Client: What surface does the binder cover on this host attachment protein from Hydrogenophaga sp.?

Consultant: A mostly helical patch, with acidic residues on one side, arginines on the other and valines between. Every structure and binding effect we discuss is computed, not measured.

Client: Here are the sequences.

Target: MRKQWILVANGSRARFFCRDGVGDPLVALETMDGPEACTRGNALQRDHPFAHELAQRLEEGVVDGEYETFWLIASSPLLNEIQHCLNRGVDYRLKWTHDADFTSLDAGTLERRLRELRELHEPGMPVH

Starting minibinder: SEEEAIRAALTFRRFLVGILEDAKEKGFSPEATAAELKRIMGRFKKRVRSPLFIEVIKEQKKAFRKYFGDNGAILKAFDDFFKTAKKRLKEVAQ

Here is the predicted structure of the unmutated complex.
Amino acid sequence: MRKQWILVANGSRARFFCRDGVGDPLVALETMDGPEACTRGNALQRDHPFAHELAQRLEEGVVDGEYETFWLIASSPLLNEIQHCLNRGVDYRLKWTHDADFTSLDAGTLERRLRELRELHEPGMPVH
Amino acid sequence: SEEEAIRAALTFRRFLVGILEDAKEKGFSPEATAAELKRIMGRFKKRVRSPLFIEVIKEQKKAFRKYFGDNGAILKAFDDFFKTAKKRLKEVAQ
């Protein structure tokens, strides 16, 4: 059985969902909150610490065999920040992206929104 | 399952190929490359359940040696993980 992950995120929060394949029901897995920024005084912080944390969680999932493919829905600039943090062992499993903040949607509503955007056969994001 | 164990070895191979490609394209030092190798190998330690891991380690050691030469840190990373992989495979064979 091949599992898919759906990651929805904004700058402060990420939620992970899974399903056995496209068309199966989404199940909520976990939530991650962005790191606290209080240690960033004097601008000596690492760039994009939340994006790095999410990239490491995605890598852990690949290594542990928890998913085969994943979709990424995140608001800008986090969407691009996450993608730039992915090493090649993770990146090839990313099959679709969408620039939006869906972090407040429940699994059923998220599934409906993703279906509407994809129309079951859409290979990429809508242009408007 | 045996299929899952084989998939883990192939996944491991893809990570290592990616590390070498990044080193070639971005000019990473052997020391930085060895650190990334050790980090990824550490993540895979508990997933070593197929003899295919041994073949991947041998193949990739040759590839990294071809590019970096006889760099001590890189070769030690591979030799240490080879020992770990052999030990894990004996445990699984029971």

Does changing the binder by Asp22Leu with Arg39Tyr improve or worsen binding?

Consultant: It worsens predicted binding sharply, leaving no reliable pose. Asp22 in helix 1 pairs with the target's Arg88, and Arg39 in helix 2 with its Glu59. Neutral replacements cannot form either salt bridge.

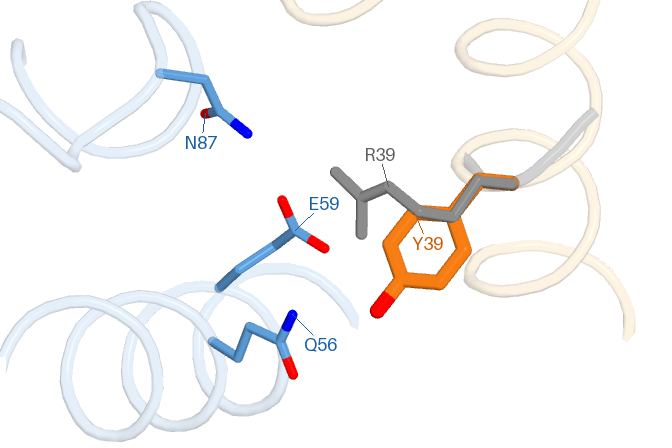
Arg39Tyr laid onto the earlier pose near Gln56, Glu59 and Asn87, with the old side chain gray, the new orange and target residues blue. Dashes in these pictures mark polar contacts in a single prediction; some don't hold up in repeat predictions, and the text doesn't count them.

Client: Does Arg14Tyr with Asp22Gln cost us anything?

Consultant: Yes, some predicted binding is lost. Tyr14 keeps the arginine's packing against the target's Tyr92 and adds Arg88. However, Gln22 gives up its salt bridge to Arg88, as does the binder's Glu25, which may outweigh the added packing.

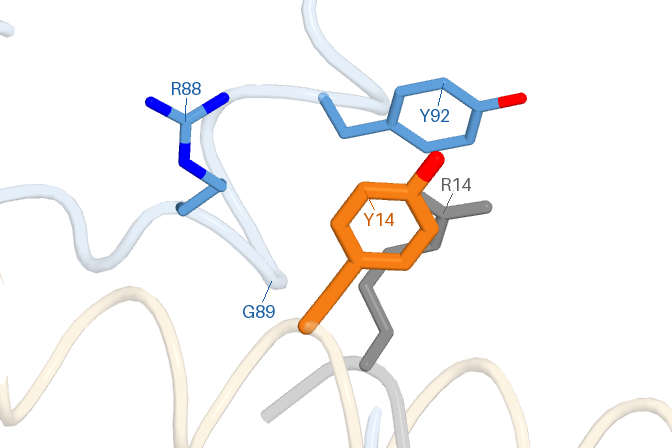
Arg14Tyr beside the target's Arg88, Gly89 and Tyr92.

Client: Would Phe15Leu with Ile40Val hurt the binder's grip?

Consultant: Yes, it is predicted to weaken greatly, with no convincing placement. Phe15, in helix 1, rests on the target's Glu59, Val62, Val63, Asn87, Gly89 and Val90, while Ile40 only grazes the site. Smaller side chains may underfill this central patch.

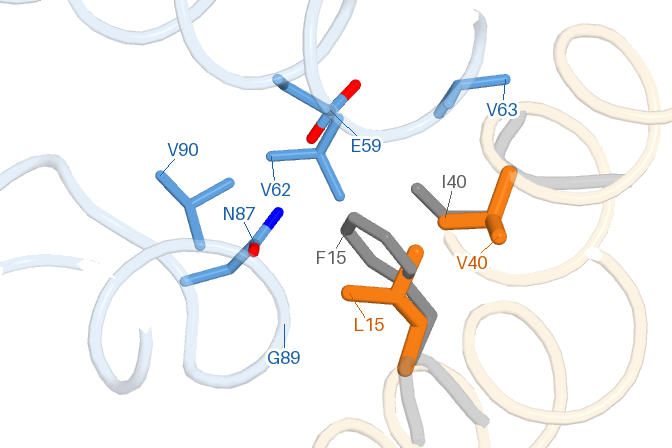
Phe15Leu and Ile40Val overlaid on the earlier pose near the target's Glu59, Val62 and Asn87.

Client: How would you describe the impact of Lys62Glu with Lys66Asp?

Consultant: Positive, by prediction, so both carry forward into the running best. These binder positions in helix 3 make no lasting target contact before or after. The binder becomes more negative, but contacts don't explain the gain.

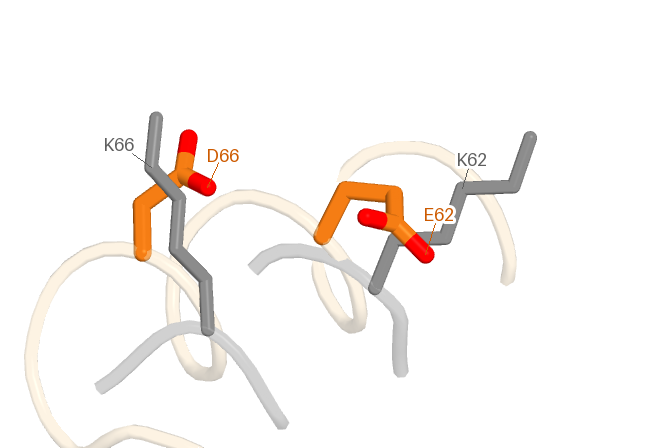
Lys62Glu and Lys66Asp, with no target residue near enough to draw.

Client: Compared with the running best, does Phe15Pro with Arg43His bind better?

Consultant: No, predicted binding declines steeply and the pose becomes uncertain. Proline removes the central ring and tends to disrupt helices. Histidine, shorter and mostly neutral, is unlikely to reproduce Arg43's salt bridge to the target's Glu59 or its packing on Val63.

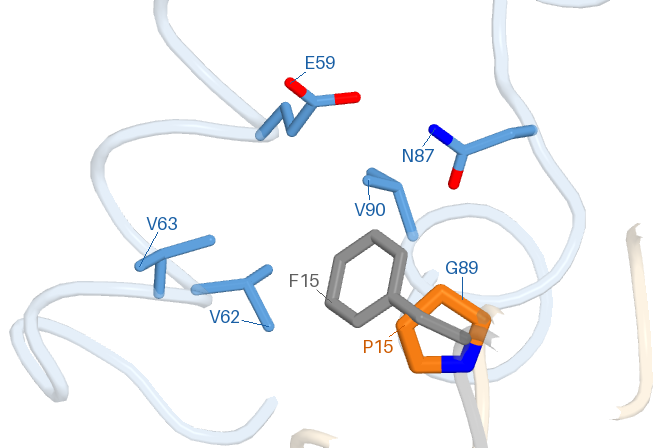
Phe15Pro overlaid on the earlier pose near the target's Glu59, Val62 and Val63.

Client: Is Thr11Ser with Asp22Glu a gain in affinity?

Consultant: No, predicted affinity drops greatly, without a dependable pose. Thr11 only brushes the target's Val62 and Arg93, and glutamate keeps the charge that Asp22 offers Arg88. The contacts give no clear cause.

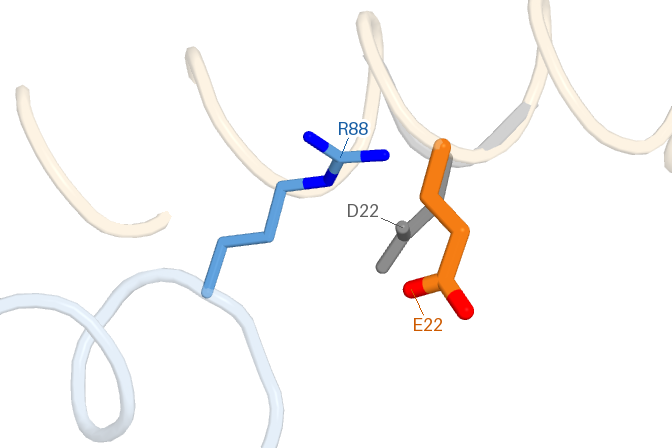
Asp22Glu overlaid on the earlier pose beside the target's Arg88.

Client: Does Arg7Gln with Gly18Lys improve or worsen binding?

Consultant: It worsens it greatly in the prediction, and no pose is trustworthy. In helix 1, Arg7 lies at the edge of the target's Glu68, and Gly18 just meets its Arg88. Removing a positive charge near the acid and adding one near the arginine could both hurt.

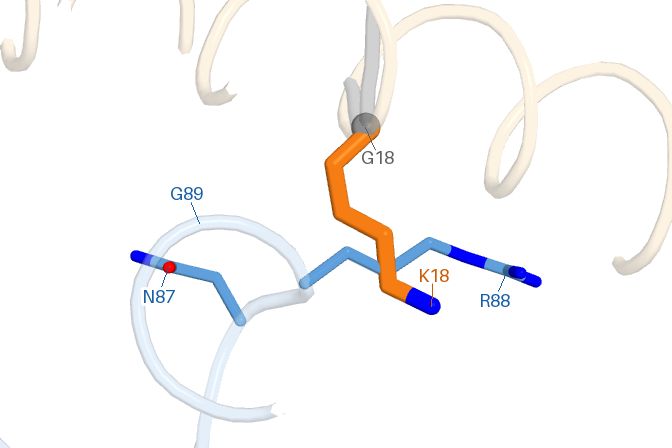
Gly18Lys overlaid on the earlier pose near the target's Asn87, Arg88 and Gly89.

Client: Do Thr11Ala, Arg14Lys, Ile40Ala and Arg43Met together cost us anything?

Consultant: Yes, much predicted binding is lost, along with any clear placement. Thr11 and Ile40 make marginal contacts, and Arg14 leans on the target's Tyr92. Methionine cannot keep Arg43's salt bridge to the target's Glu59, a plausible cause that isn't isolated here.

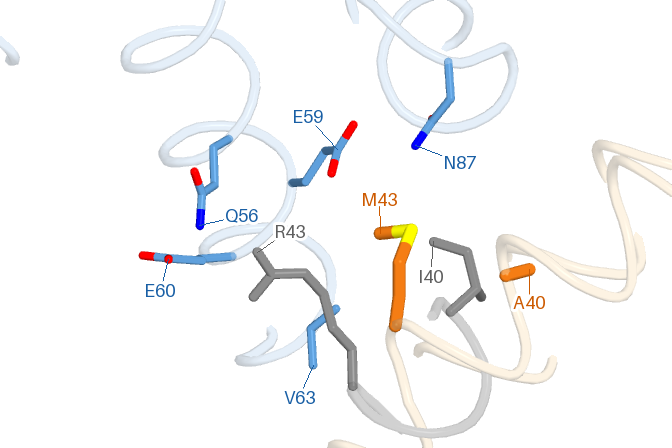
Arg43Met and Ile40Ala near the target's Glu59, Val63 and Asn87.

Client: Would Asp22Gln with Glu36Arg hurt the grip?

Consultant: Yes, the modelled grip weakens severely, with no settled pose. Glu36 in helix 2 sits near the target's like-charged Glu59, so arginine looks sensible. But Gln22 again removes a charged partner for the target's Arg88, which may mask any benefit.

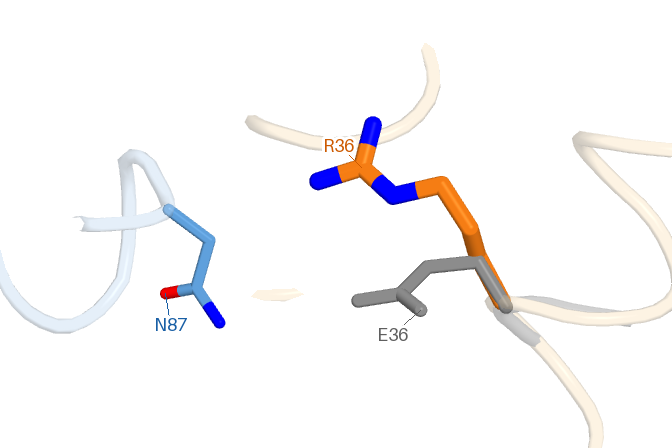
Glu36Arg overlaid on the earlier pose near the target's Asn87.

Client: What is the impact of Glu21Leu with Ile40Asn?

Consultant: Strongly negative, the prediction suggests, with no credible pose. Leucine cannot maintain Glu21's salt bridge to the target's Arg88. Ile40 makes little target contact, though polar asparagine might disturb the binder's own packing.

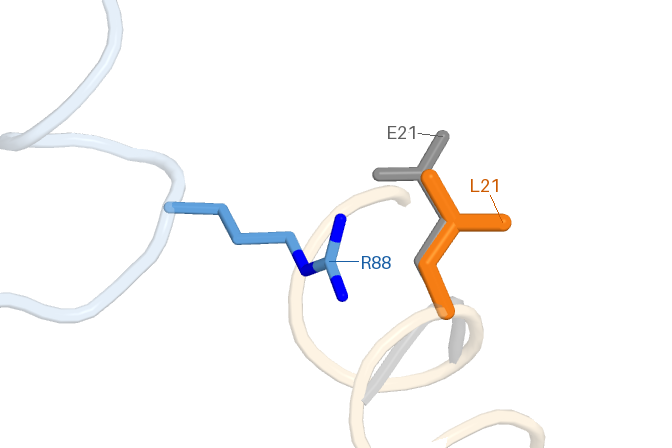
Glu21Leu overlaid on the earlier pose beside the target's Arg88.

Client: Against the running best, do Arg14Glu, Asp22Glu, Thr33Ser and Ile74Val improve binding?

Consultant: Yes, predicted binding improves, and all four carry forward. Position 14 trades packing on the target's Tyr92 for a salt bridge to Arg93, while Glu22 loses its bridge and only skims Arg88. Positions 33 and 74 stay off the interface, and the binder's Glu36 no longer crowds the target's Glu59. The new bridge may help, but cannot be credited alone. Asp22Glu, part of an earlier losing step, is evidently tolerable here.

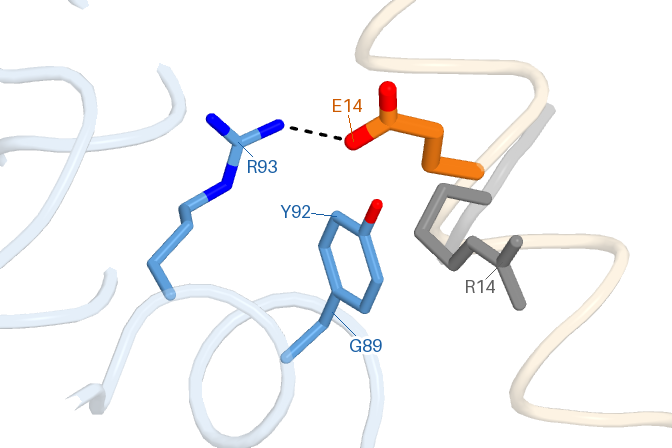
Arg14Glu beside the target's Gly89, Tyr92 and Arg93.

Client: Do Thr11Tyr, Glu14Tyr, Arg39His and Arg47Val together raise affinity?

Consultant: No, computed affinity falls sharply and the placement is unreliable. The changes remove the partners for salt bridges to the target's Arg93 and Glu59, and shorten the side chain resting on its Asp64. Tyr11 also adds bulk where there was only a light touch.

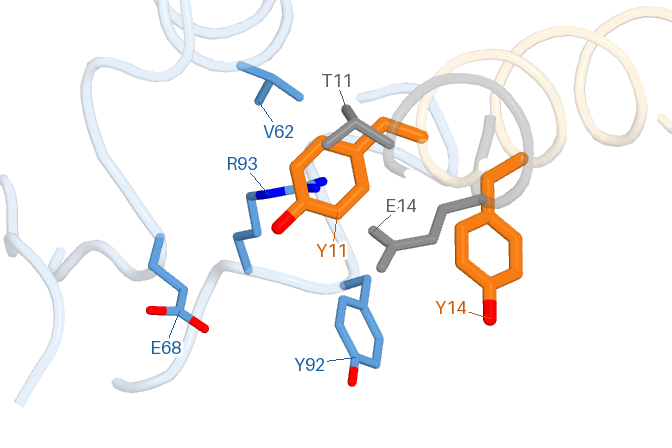
Thr11Tyr and Glu14Tyr near the target's Val62, Glu68, Tyr92 and Arg93.

Client: Does Glu25Ala with Arg39Met improve or worsen binding?

Consultant: It worsens predicted binding greatly, leaving the pose in doubt. Glu25 pairs with the target's Arg88, and Arg39 with its Glu59. Losing a bridge on each flank probably matters, even though methionine retains a long side chain.

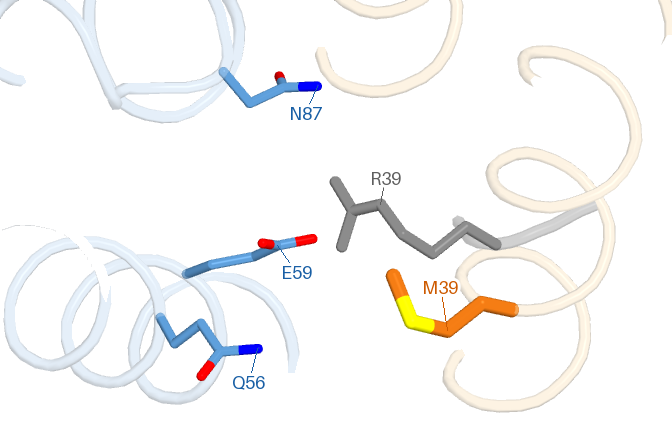
Arg39Met near the target's Gln56, Glu59 and Asn87.

Client: Does Phe15Ile with Phe44Tyr cost anything?

Consultant: Yes, the predicted loss is large, and no firm pose emerges. Branched isoleucine probably cannot copy Phe15's flat fit across the target's Val62, Gly89 and Val90. Tyr44, in helix 2, adds a hydroxyl to a ring that rests on the target's nonpolar Val63.

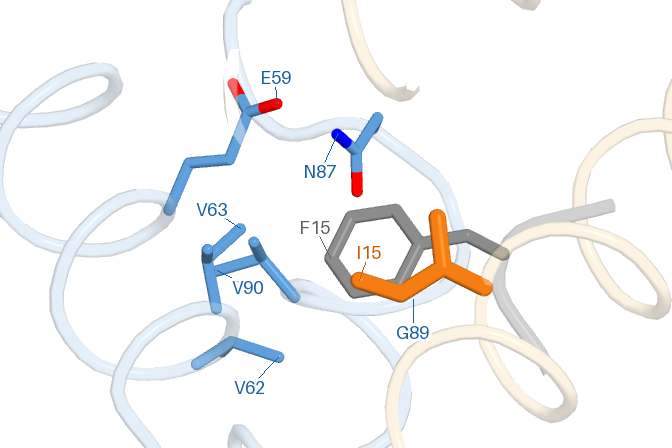
Phe15Ile among the target's Glu59, Val62, Gly89 and Val90.

Client: Would Gly18Asn, Glu21Lys, Arg39Gln and Arg43Met hurt the grip?

Consultant: Yes, it should weaken greatly, and the model finds no secure pose. Both arginines pairing with the target's Glu59 disappear, including Arg43 with its hydrogen bond to Gln56. Across the site, Asn18 and positively charged Lys21 replace residues next to the target's Arg88.

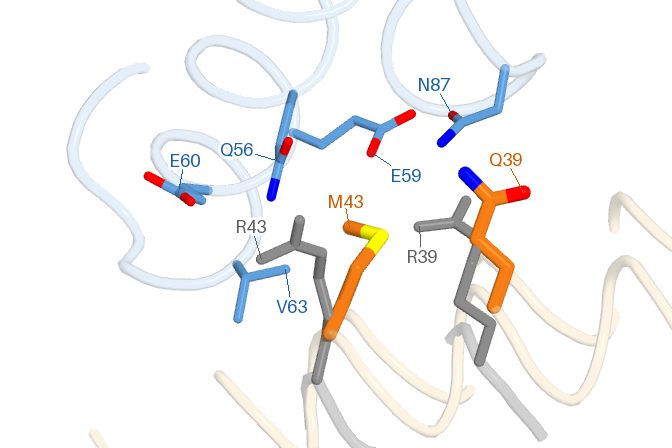
Arg43Met and Arg39Gln near the target's Gln56, Glu59 and Val63.

Client: How would you describe Phe15Tyr with Glu21Lys?

Consultant: Very negative for predicted binding. Tyr15 hydrogen bonds to the target's Glu59 and Asn87, but stops packing on Glu59 and Val90. Lys21 replaces packing on the target's Arg88 with a nearby like charge. The new hydrogen bonds apparently don't compensate.

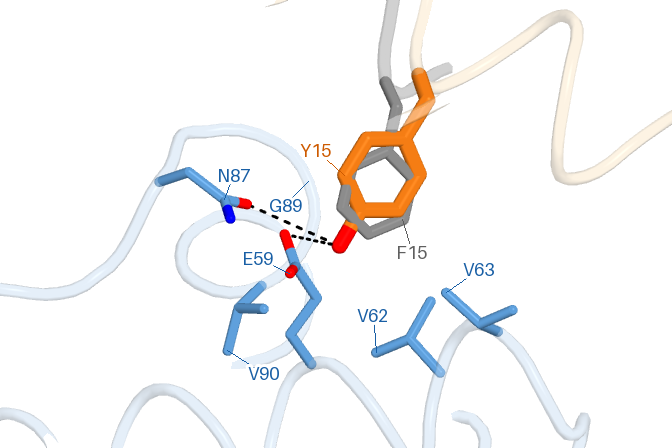
Phe15Tyr among the target's Glu59, Val62, Asn87 and Val90.

Client: Compared with the running best, is Phe15Arg with Arg47Met an improvement?

Consultant: No, predicted binding declines greatly, with no believable placement. Arg15 would put a charge on the largely nonpolar patch that the ring covers, while Met47 removes one beside the target's Asp64. Either could be costly.

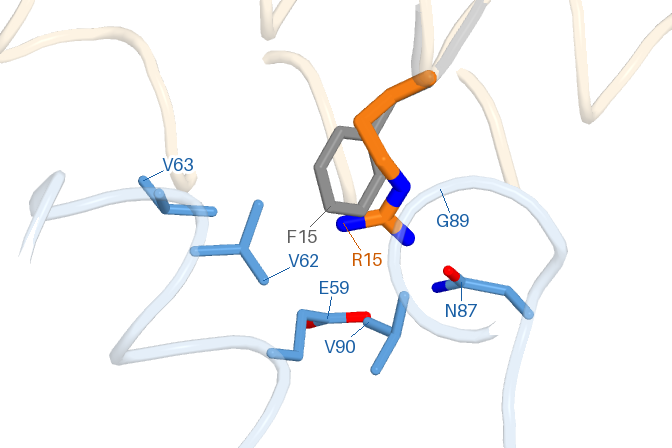
Phe15Arg overlaid on the earlier pose near the target's Glu59, Val62 and Val90.

Client: Is Ala5Gly with Gly18Phe a gain in affinity?

Consultant: Yes, predicted affinity improves, and both carry forward. Position 5 stays away from the target, while Phe18 covers its Arg88, Gly89 and Tyr92, where glycine offered almost nothing. The binder's Arg7 also gains hydrogen bonds to the target's backbone at Val62 and Val63. Phe15 and Glu21 lose some packing, but the new ring plausibly repays that.

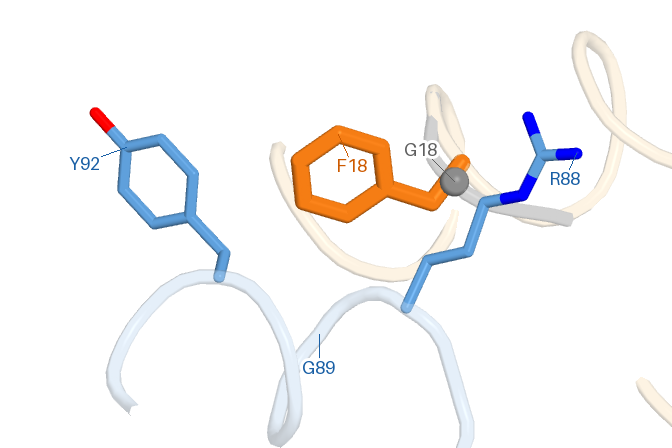
Gly18Phe against the target's Arg88, Gly89 and Tyr92.

Client: Does Phe18Asn with Phe44Tyr improve or worsen binding?

Consultant: It worsens predicted binding greatly. Asn18 keeps contact with the target's Arg88 but leaves Gly89 and Tyr92, whereas Tyr44 still rests on its Val63. That points toward the missing ring, although the hydroxyl may contribute.

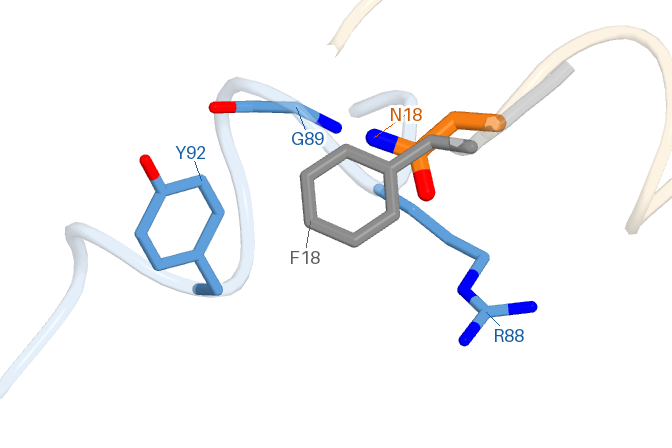
Phe18Asn beside the target's Arg88, Gly89 and Tyr92.

Client: Which design is best overall?

Consultant: The one carrying Ala5Gly, Arg14Glu, Gly18Phe, Asp22Glu, Thr33Ser, Lys62Glu, Lys66Asp and Ile74Val. It is predicted to bind far better than the start, with a confidently modelled interface.

Its sequence is: SEEEGIRAALTFREFLVFILEEAKEKGFSPEASAAELKRIMGRFKKRVRSPLFIEVIKEQKEAFRDYFGDNGAVLKAFDDFFKTAKKRLKEVAQ

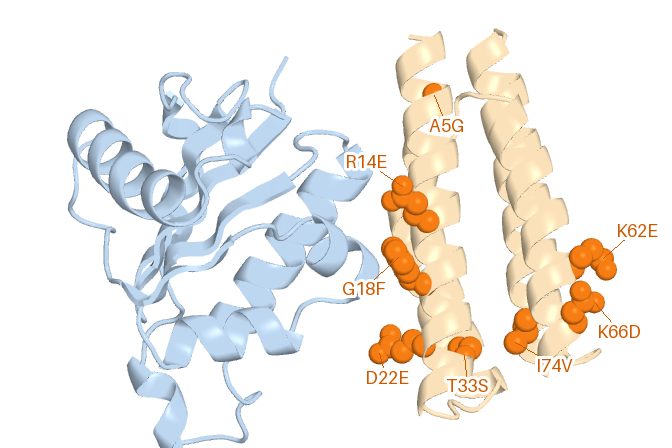
The final complex, with the target pale blue, the binder pale orange and side chains differing from the start as orange spheres.

Client: So what does this target want from a binder?

Consultant: The predictions favor an aromatic center with matched charges on either side. The binder's Phe15 covers the target's Glu59, Val62 and Gly89, Phe18 covers Arg88, Gly89 and Tyr92, and Phe44 rests on Val63.

On one flank, they favor arginines at binder positions 39 and 43 for the target's Glu59, at 47 for Asp64, and at 7 for the backbone of Val62 and Val63. On the other, they favor acids at 14 for the target's Arg93, and at 21, 22 and 25 around Arg88.

They disfavor replacing Phe15, even with tyrosine, shrinking Phe18, neutralizing the salt bridges or adding lysine at 18 or 21 beside the target's Arg88. Every step combines changes, so these preferences for individual positions remain inferences.